# Side-chain recognition between a nanobody and a Bet v I family protein

The target is a Bet v I/Major latex protein domain-containing protein from fabids.

Target sequence: MAALTFTEEFTSTVEAKRLFTAMILEGDSLLPRLLPQVVKSIETIEGNGGPGTVKKLTFAEGQHVKHRIDALDKDNLTHSYTAIDGVILLDKFESIAYDIKFEATPGGGCKGTFVSKYFPKPDAEIKEEEIKEGKEKAAALYKVVEDYLVANPQACA

Starting nanobody, numbered sequentially along the chain: EVQLVESGGGVVQPGGSLRLSCAASGFTSNDYIMYWYRQAAGIERELIASINSKGYTIYVDSVKGRFTISRDNSENTMYLQMNSLRAEDTGLYYCAALTIKLVGGSRPRRYWGQGTLVTVSS

Here is the predicted structure of the unmutated complex.
Amino acid sequence: MAALTFTEEFTSTVEAKRLFTAMILEGDSLLPRLLPQVVKSIETIEGNGGPGTVKKLTFAEGQHVKHRIDALDKDNLTHSYTAIDGVILLDKFESIAYDIKFEATPGGGCKGTFVSKYFPKPDAEIKEEEIKEGKEKAAALYKVVEDYLVANPQACA
Amino acid sequence: EVQLVESGGGVVQPGGSLRLSCAASGFTSNDYIMYWYRQAAGIERELIASINSKGYTIYVDSVKGRFTISRDNSENTMYLQMNSLRAEDTGLYYCAALTIKLVGGSRPRRYWGQGTLVTVSS
């Protein structure tokens, strides 16, 4: 079955570099602190933060996902990673690849672009609704981080 | 129908205390995250604290050590104890709830209360 590709966009009044820093560069420490009721921990289990690094995200319910870093560009505010294991794959996907870009907008805000590619397992029955649910969950997490950054102007400065 | 109803707002002097309540109804379980937001005149709502059904809490820096969020799941009520109040704490305080599970099929939904006014003035 061919890969399923999706593109999501959002805008924010928060400066692009601050959002990139919070979500990508400092997400391992920030997300468990902001949302301990959802994210228990994010641990590096292989690598040192560059391409090939594997991170294990453990949820409050005890299940996990593993992400492999594919690319990170602090100057262009881009990041690529792949979910290679865990509950986000729904036993239906071999992997999900993500490409993320943050761009400054006029007036000091940010536009974020998120491309995801879902690689189904053979014979998987894919319901598009399951994919939309996962994306809505991610958007809810981003909104919580955005609210924190608005409330704390010096954070991730 | 889900409803969130705030209470406990009022006028207080600097250094004083208030206790806000948020009564939730219409949820089928207590598996939701509760939040306090505040909105000062002329600015957007800002998150100030959250608590999940397991009792985990988050506070923004501006309220740490002064505000305490708590939750009674048997009464579906969340509280915000606000101590050492300052003029900059003045605003509308909103209760919010988020139904979200990263494991499972439910879509996230966010619900809002109507707000309760807190005024800190001499």

All structures and changes in binding described here are computed predictions, not laboratory measurements.

## 1. I100T and G104L

With I100T and G104L in place, the binder is predicted to bind far worse than the starting design, which remains the baseline. In that design's CDR3, Ile100 rests against target Leu141, and Gly104 makes a backbone hydrogen bond to target Lys137. The candidate cannot be placed reliably on the target, so its contacts are unknown. Threonine offers less nonpolar surface and leucine lacks glycine's backbone freedom, and either could be responsible.

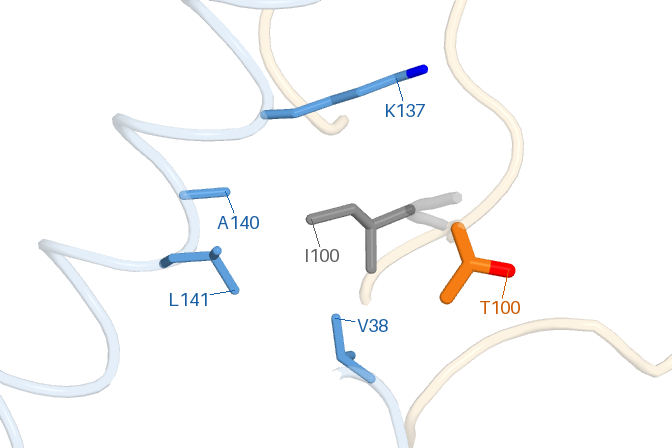
I100T laid onto the baseline pose, with the old side chain gray, the new one orange, and target Val38, Lys137, Ala140 and Leu141 blue. Throughout, dashed lines are the polar contacts of just the one model drawn; only those that persist from model to model count as bonds in the text.

## 2. K54E and P108L

K54E and P108L are expected to render the binder far less potent at binding than the baseline. Lys54 in CDR2 has no consistent partner, whereas Pro108 in CDR3 lies against the helical target residues Glu136, Lys137 and Ala140. No dependable bound arrangement emerges. Replacing proline may disturb both this packing and the loop's shape, although the charge reversal at position 54 could also contribute.

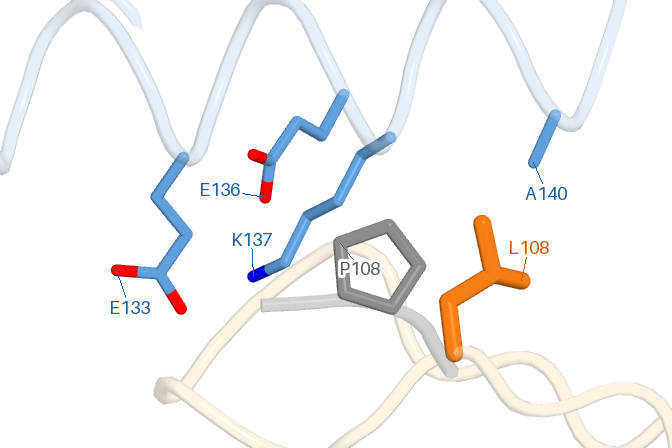
P108L beside target Glu133, Glu136, Lys137 and Ala140.

## 3. S53P and Y56F

By the model's reckoning, the candidate with S53P and Y56F is a far stronger binder, and it becomes the baseline. In CDR2, Pro53 meets target Gln37, where serine had no lasting contact. Phe56 trades tyrosine's contact with target Pro36 for packing against Arg33, Leu34 and Tyr148.

The whole binder shifts: its Ile33 reaches target Val144, and its Leu47 settles against target Asp147 as its Tyr37 loses a hydrogen bond there. Proline may stiffen the loop, while a ring without a hydroxyl may be easier to bury. The gain belongs to the pair.

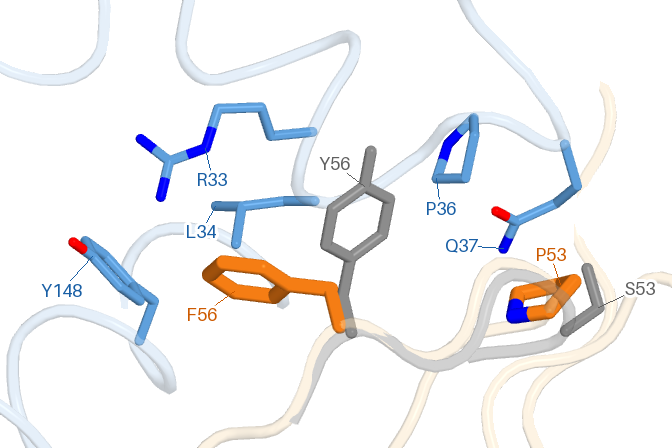
Y56F and S53P, with the old binder laid onto the new pose, beside target Arg33, Leu34, Pro36, Gln37 and Tyr148.

## 4. V103T

For V103T, the prediction is reduced binding, and the baseline stands. Val103 in CDR3 packs among target Phe59, Glu61, Gln63 and Val87. Threonine stays against Phe59 and Gln63 and forms hydrogen bonds to Glu61 and Gln63, but loses Val87. Since the two side chains have nearly the same shape, the likely lesson is that the new bonds do not repay the cost of taking a hydroxyl out of water and giving up nonpolar contact.

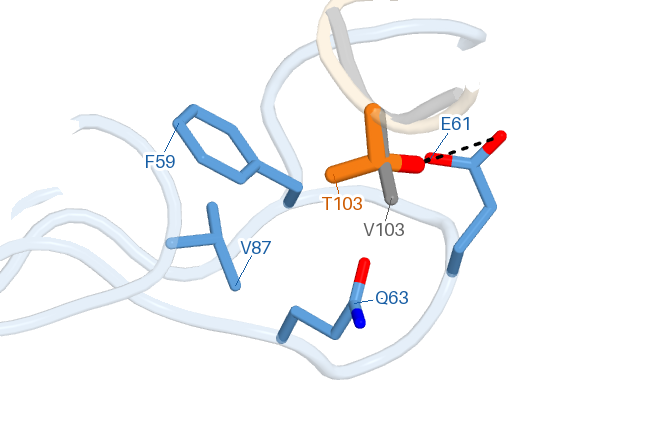
V103T among target Phe59, Glu61, Gln63 and Val87.

## 5. Y32P, L102F and G105S

After Y32P, L102F and G105S, the binder shows a computed gain in affinity, and all three mutations carry forward. In CDR3, Phe102 keeps leucine's contacts with target Val38, Phe59 and Lys137 and adds Leu141, suggesting a fuller fit to this largely hydrophobic patch. Ser105 forms a hydrogen bond to target Glu133, which glycine only grazed. Position 32 in CDR1 has no stable contact before or after. The individual contributions remain unresolved.

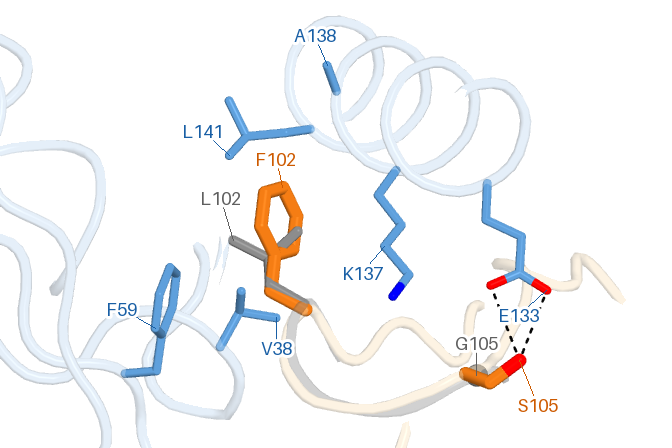
L102F and G105S with target Val38, Phe59, Glu133, Lys137 and Leu141.

## 6. K101W, S105R and S106Q

With K101W, S105R and S106Q in CDR3, the binder is predicted to bind far worse, so the set is discarded. Lys101 packs against target Glu61, but tryptophan only skims Glu61 and Lys137. Arg105 replaces serine's hydrogen bond to target Glu133 with a salt bridge, and position 106 stays peripheral. These contacts hardly explain so large a loss, though three bulkier side chains might strain the loop.

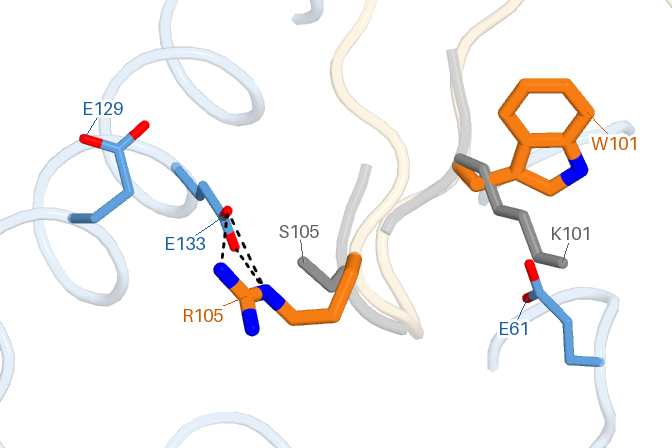
S105R and K101W near target Glu61, Glu129 and Glu133.

## 7. S105R

S105R alone is expected to make the binder more potent at binding, and it joins the baseline. Where serine offered a hydrogen bond, arginine forms a salt bridge with target Glu133 and lies along both Glu130 and Glu133. A long, positive side chain appears well matched to this acidic stretch of helix. The previous candidate's loss therefore probably involves K101W, S106Q or both.

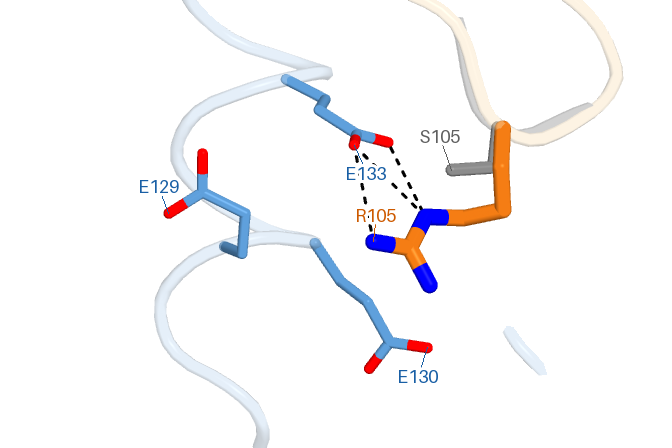
S105R beside target Glu129, Glu130 and Glu133.

## 8. V103L and R107H

The prediction for V103L with R107H is weaker binding, and neither is kept. Leu103 retains valine's partners on the target, Phe59, Glu61 and Gln63, and also reaches Val87. Further along CDR3, Arg107 forms salt bridges with target Glu129 and Glu136 despite the nearby positive Lys132. Histidine instead makes hydrogen bonds to Glu133 and Glu136. Losing the charge pairs is a plausible cost, but leucine's different shape may also matter.

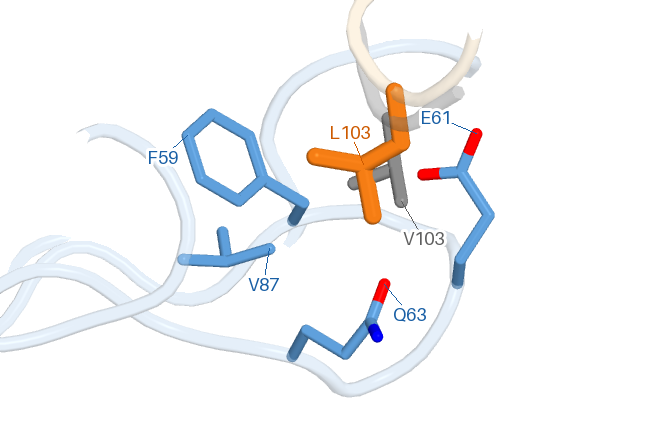
V103L among target Phe59, Glu61, Gln63 and Val87.

## 9. I33H and V103L

The model rates the candidate with I33H and V103L a far weaker binder than the baseline. Ile33 in CDR1 makes a nonpolar contact with target Val144, while the more polar histidine merely brushes Leu34, Leu35, Gln37 and Val144. Leu103 again adds target Val87. Elsewhere, binder Phe56 and Ile100 lose target Tyr148 and Ala140, respectively. Histidine may unsettle the binder's seating, though its effect is not separated from leucine's.

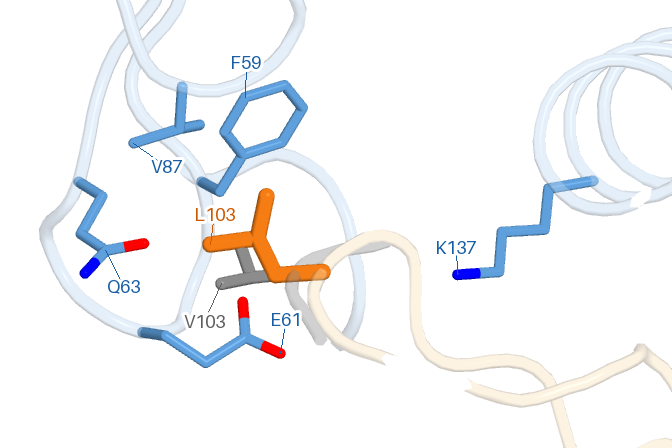
V103L with target Phe59, Glu61, Gln63, Val87 and Lys137.

## 10. P32Y, F56I and V103T

After P32Y, F56I and V103T, a large loss in affinity is predicted, leaving the baseline unchanged. Binder position 32 still has no regular partner. Ile56 gives up the ring's packing against target Arg33, Leu34 and Tyr148 for a glancing contact with Arg33. Thr103 loses valine's packing and only grazes target Glu61 and Lys137. V103T alone was less costly on an earlier baseline, so removing the ring probably adds to the damage.

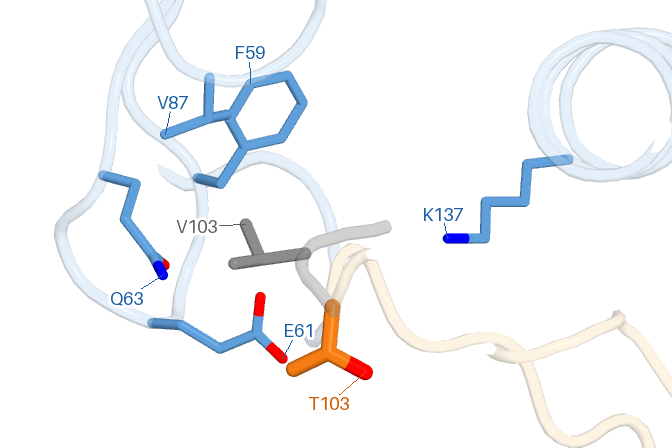
V103T near target Phe59, Glu61, Gln63, Val87 and Lys137.

## 11. L98F

With L98F in place, the modelled binder binds worse, so leucine stays. Leu98 in CDR3 makes only faint contact with target Val144. Phenylalanine reaches target Ala140, but binder Ile100 loses its own contact with that residue. The ring may simply displace a neighbour from a surface that is already well covered.

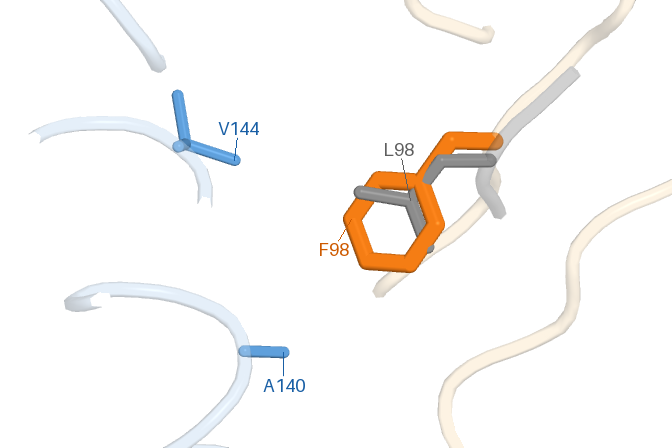
L98F beside target Ala140 and Val144.

## 12. F56V and V103S

F56V and V103S are predicted to leave the binder far less potent at binding than the baseline. Of the ring's three partners, Val56 keeps only a slight touch on target Arg33. Ser103 forms a hydrogen bond to target Glu61 but loses valine's packing. As in candidate 10, binder Asn52 and Lys64 lose hydrogen bonds to the target backbone. Shrinking two nonpolar anchors at once seems to loosen the wider interface.

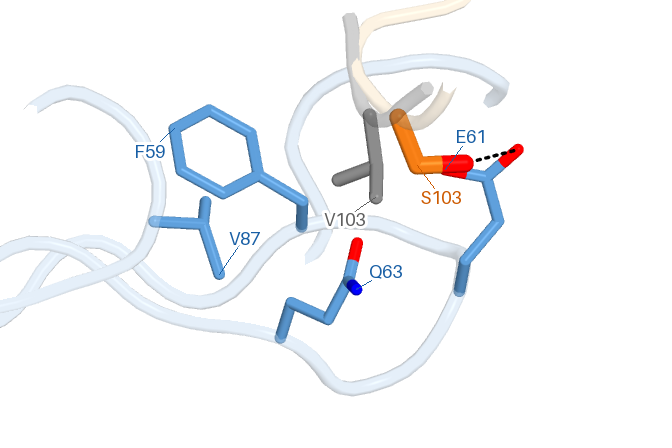
V103S with target Phe59, Glu61, Gln63 and Val87.

## 13. P53Q

By the model's estimate, the P53Q candidate is a weaker binder, and proline is retained. Both side chains rest against target Gln37, so the contacts do not explain the difference. Proline's restricted backbone may help hold CDR2 in its binding shape.

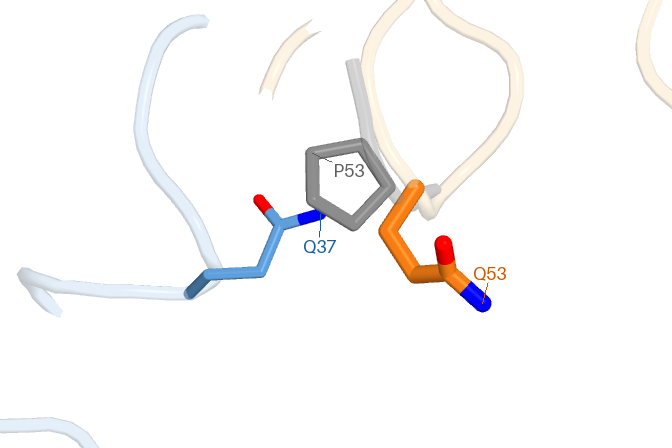
P53Q beside target Gln37.

## 14. V103A

For V103A, the computed effect is reduced binding relative to the baseline. Alanine keeps valine's contact with target Gln63 but falls short of Phe59 and Glu61. Together with V103T, this suggests that the site rewards both the bulk and the nonpolar character of valine.

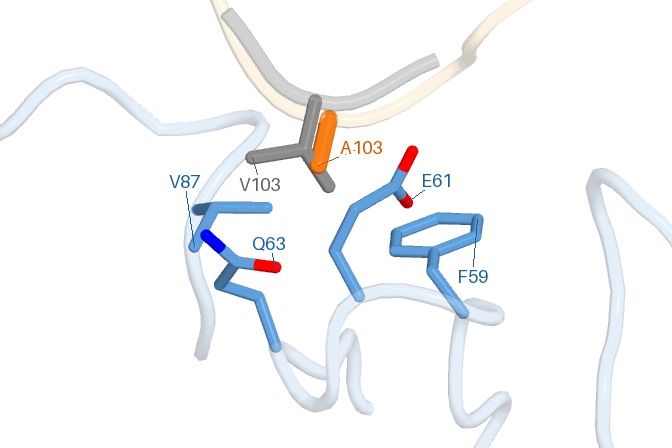
V103A among target Phe59, Glu61, Gln63 and Val87.

## 15. K101R

After K101R, the binder is expected to have about the same affinity as the baseline, which keeps its lysine. Lys101 here makes only marginal contact with target Glu61 and Lys137. Arginine gains a salt bridge to the former and a backbone hydrogen bond to the latter. Their benefit may be offset by the cost of desolvating and ordering a flexible charged group.

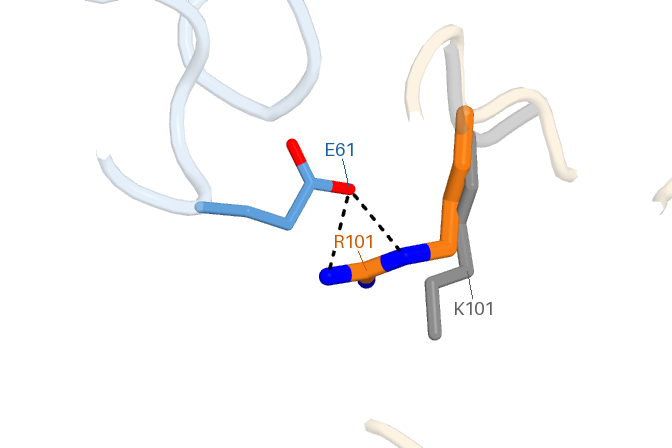
K101R beside target Glu61.

## 16. P53N, I100L and R105S

With P53N, I100L and R105S, the binder is predicted to bind worse, and none is adopted. Asn53 still meets target Gln37. Leu100 adds target Lys137 and Leu141 to isoleucine's Val38 and Ala140, while Ser105 exchanges the salt bridge with target Glu133 for a hydrogen bond. Candidates 7 and 13 make the loss of arginine and proline likely causes, leaving the effect of I100L unknown.

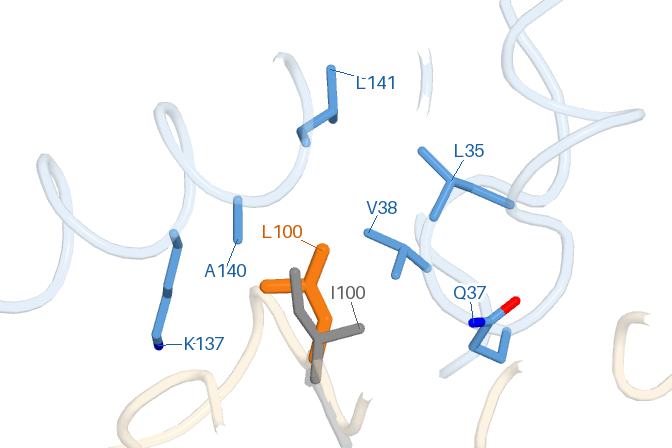
I100L with target Leu35, Gln37, Val38, Lys137, Ala140 and Leu141.

## 17. Y35H

Y35H is expected to render the binder less potent at binding, and tyrosine stays. Tyr35 in CDR1 lightly touches target Val144 and Asp147, whereas histidine has no persistent contact. So small a change in contact explains little, but the larger ring might support neighbouring binder residues.

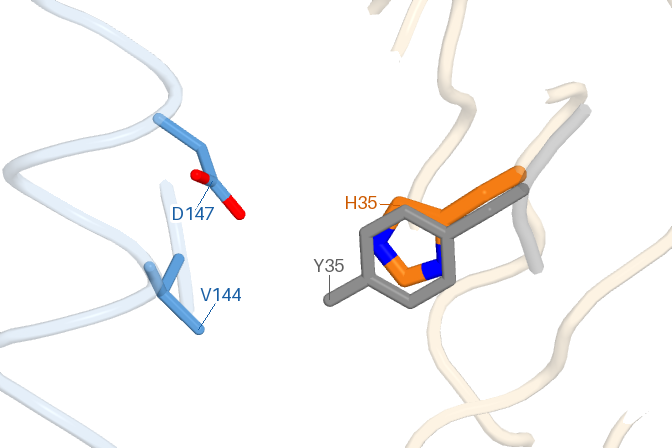
Y35H near target Val144 and Asp147.

## What this target wants from a binder

Candidate 7 is the best overall, with a confidently modelled interface and far stronger predicted binding than the start. It carries Y32P, S53P, Y56F, L102F and G105R.

Final sequence: EVQLVESGGGVVQPGGSLRLSCAASGFTSNDPIMYWYRQAAGIERELIASINPKGFTIYVDSVKGRFTISRDNSENTMYLQMNSLRAEDTGLYYCAALTIKFVGRSRPRRYWGQGTLVTVSS

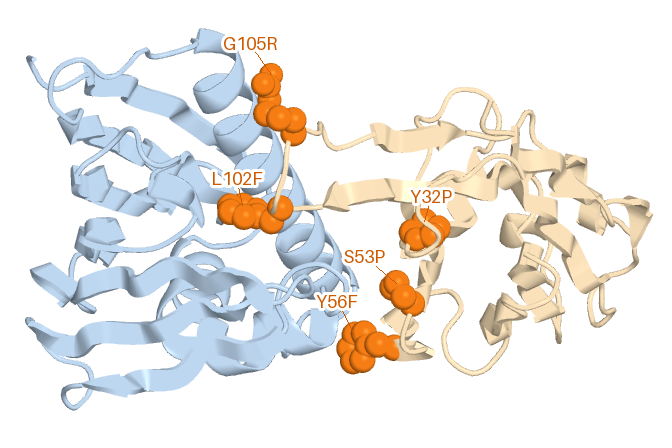
The final complex, with the target pale blue, the binder pale orange, and side chains that differ from the start as orange spheres.

The predictions favor two largely nonpolar anchors. One centres on CDR2, with phenylalanine at 56 against target Arg33, Leu34 and Tyr148, proline at 53 beside target Gln37, and CDR1's Ile33 on target Val144. The other lies in CDR3, where Ile100, Phe102 and Val103 cover target Val38, Phe59, Ala140 and Leu141. Beside this second anchor they favor positive charge, with binder Arg105 and Arg107 facing the target's helical glutamates 129, 130, 133 and 136.

Single mutations support binder Tyr35, Pro53, Leu98, Val103 and Arg105. The other preferences, including keeping Gly104 and Pro108, rest on combined mutations and are less certain.

The predictions disfavor a smaller or polar residue at binder position 103, an aromatic ring at 98 and, more tentatively, an aliphatic replacement at 56 or tryptophan at 101. Added hydrogen bonds or a salt bridge to target Glu61 bring no predicted gain, so new polar contacts appear better placed along the acidic helix.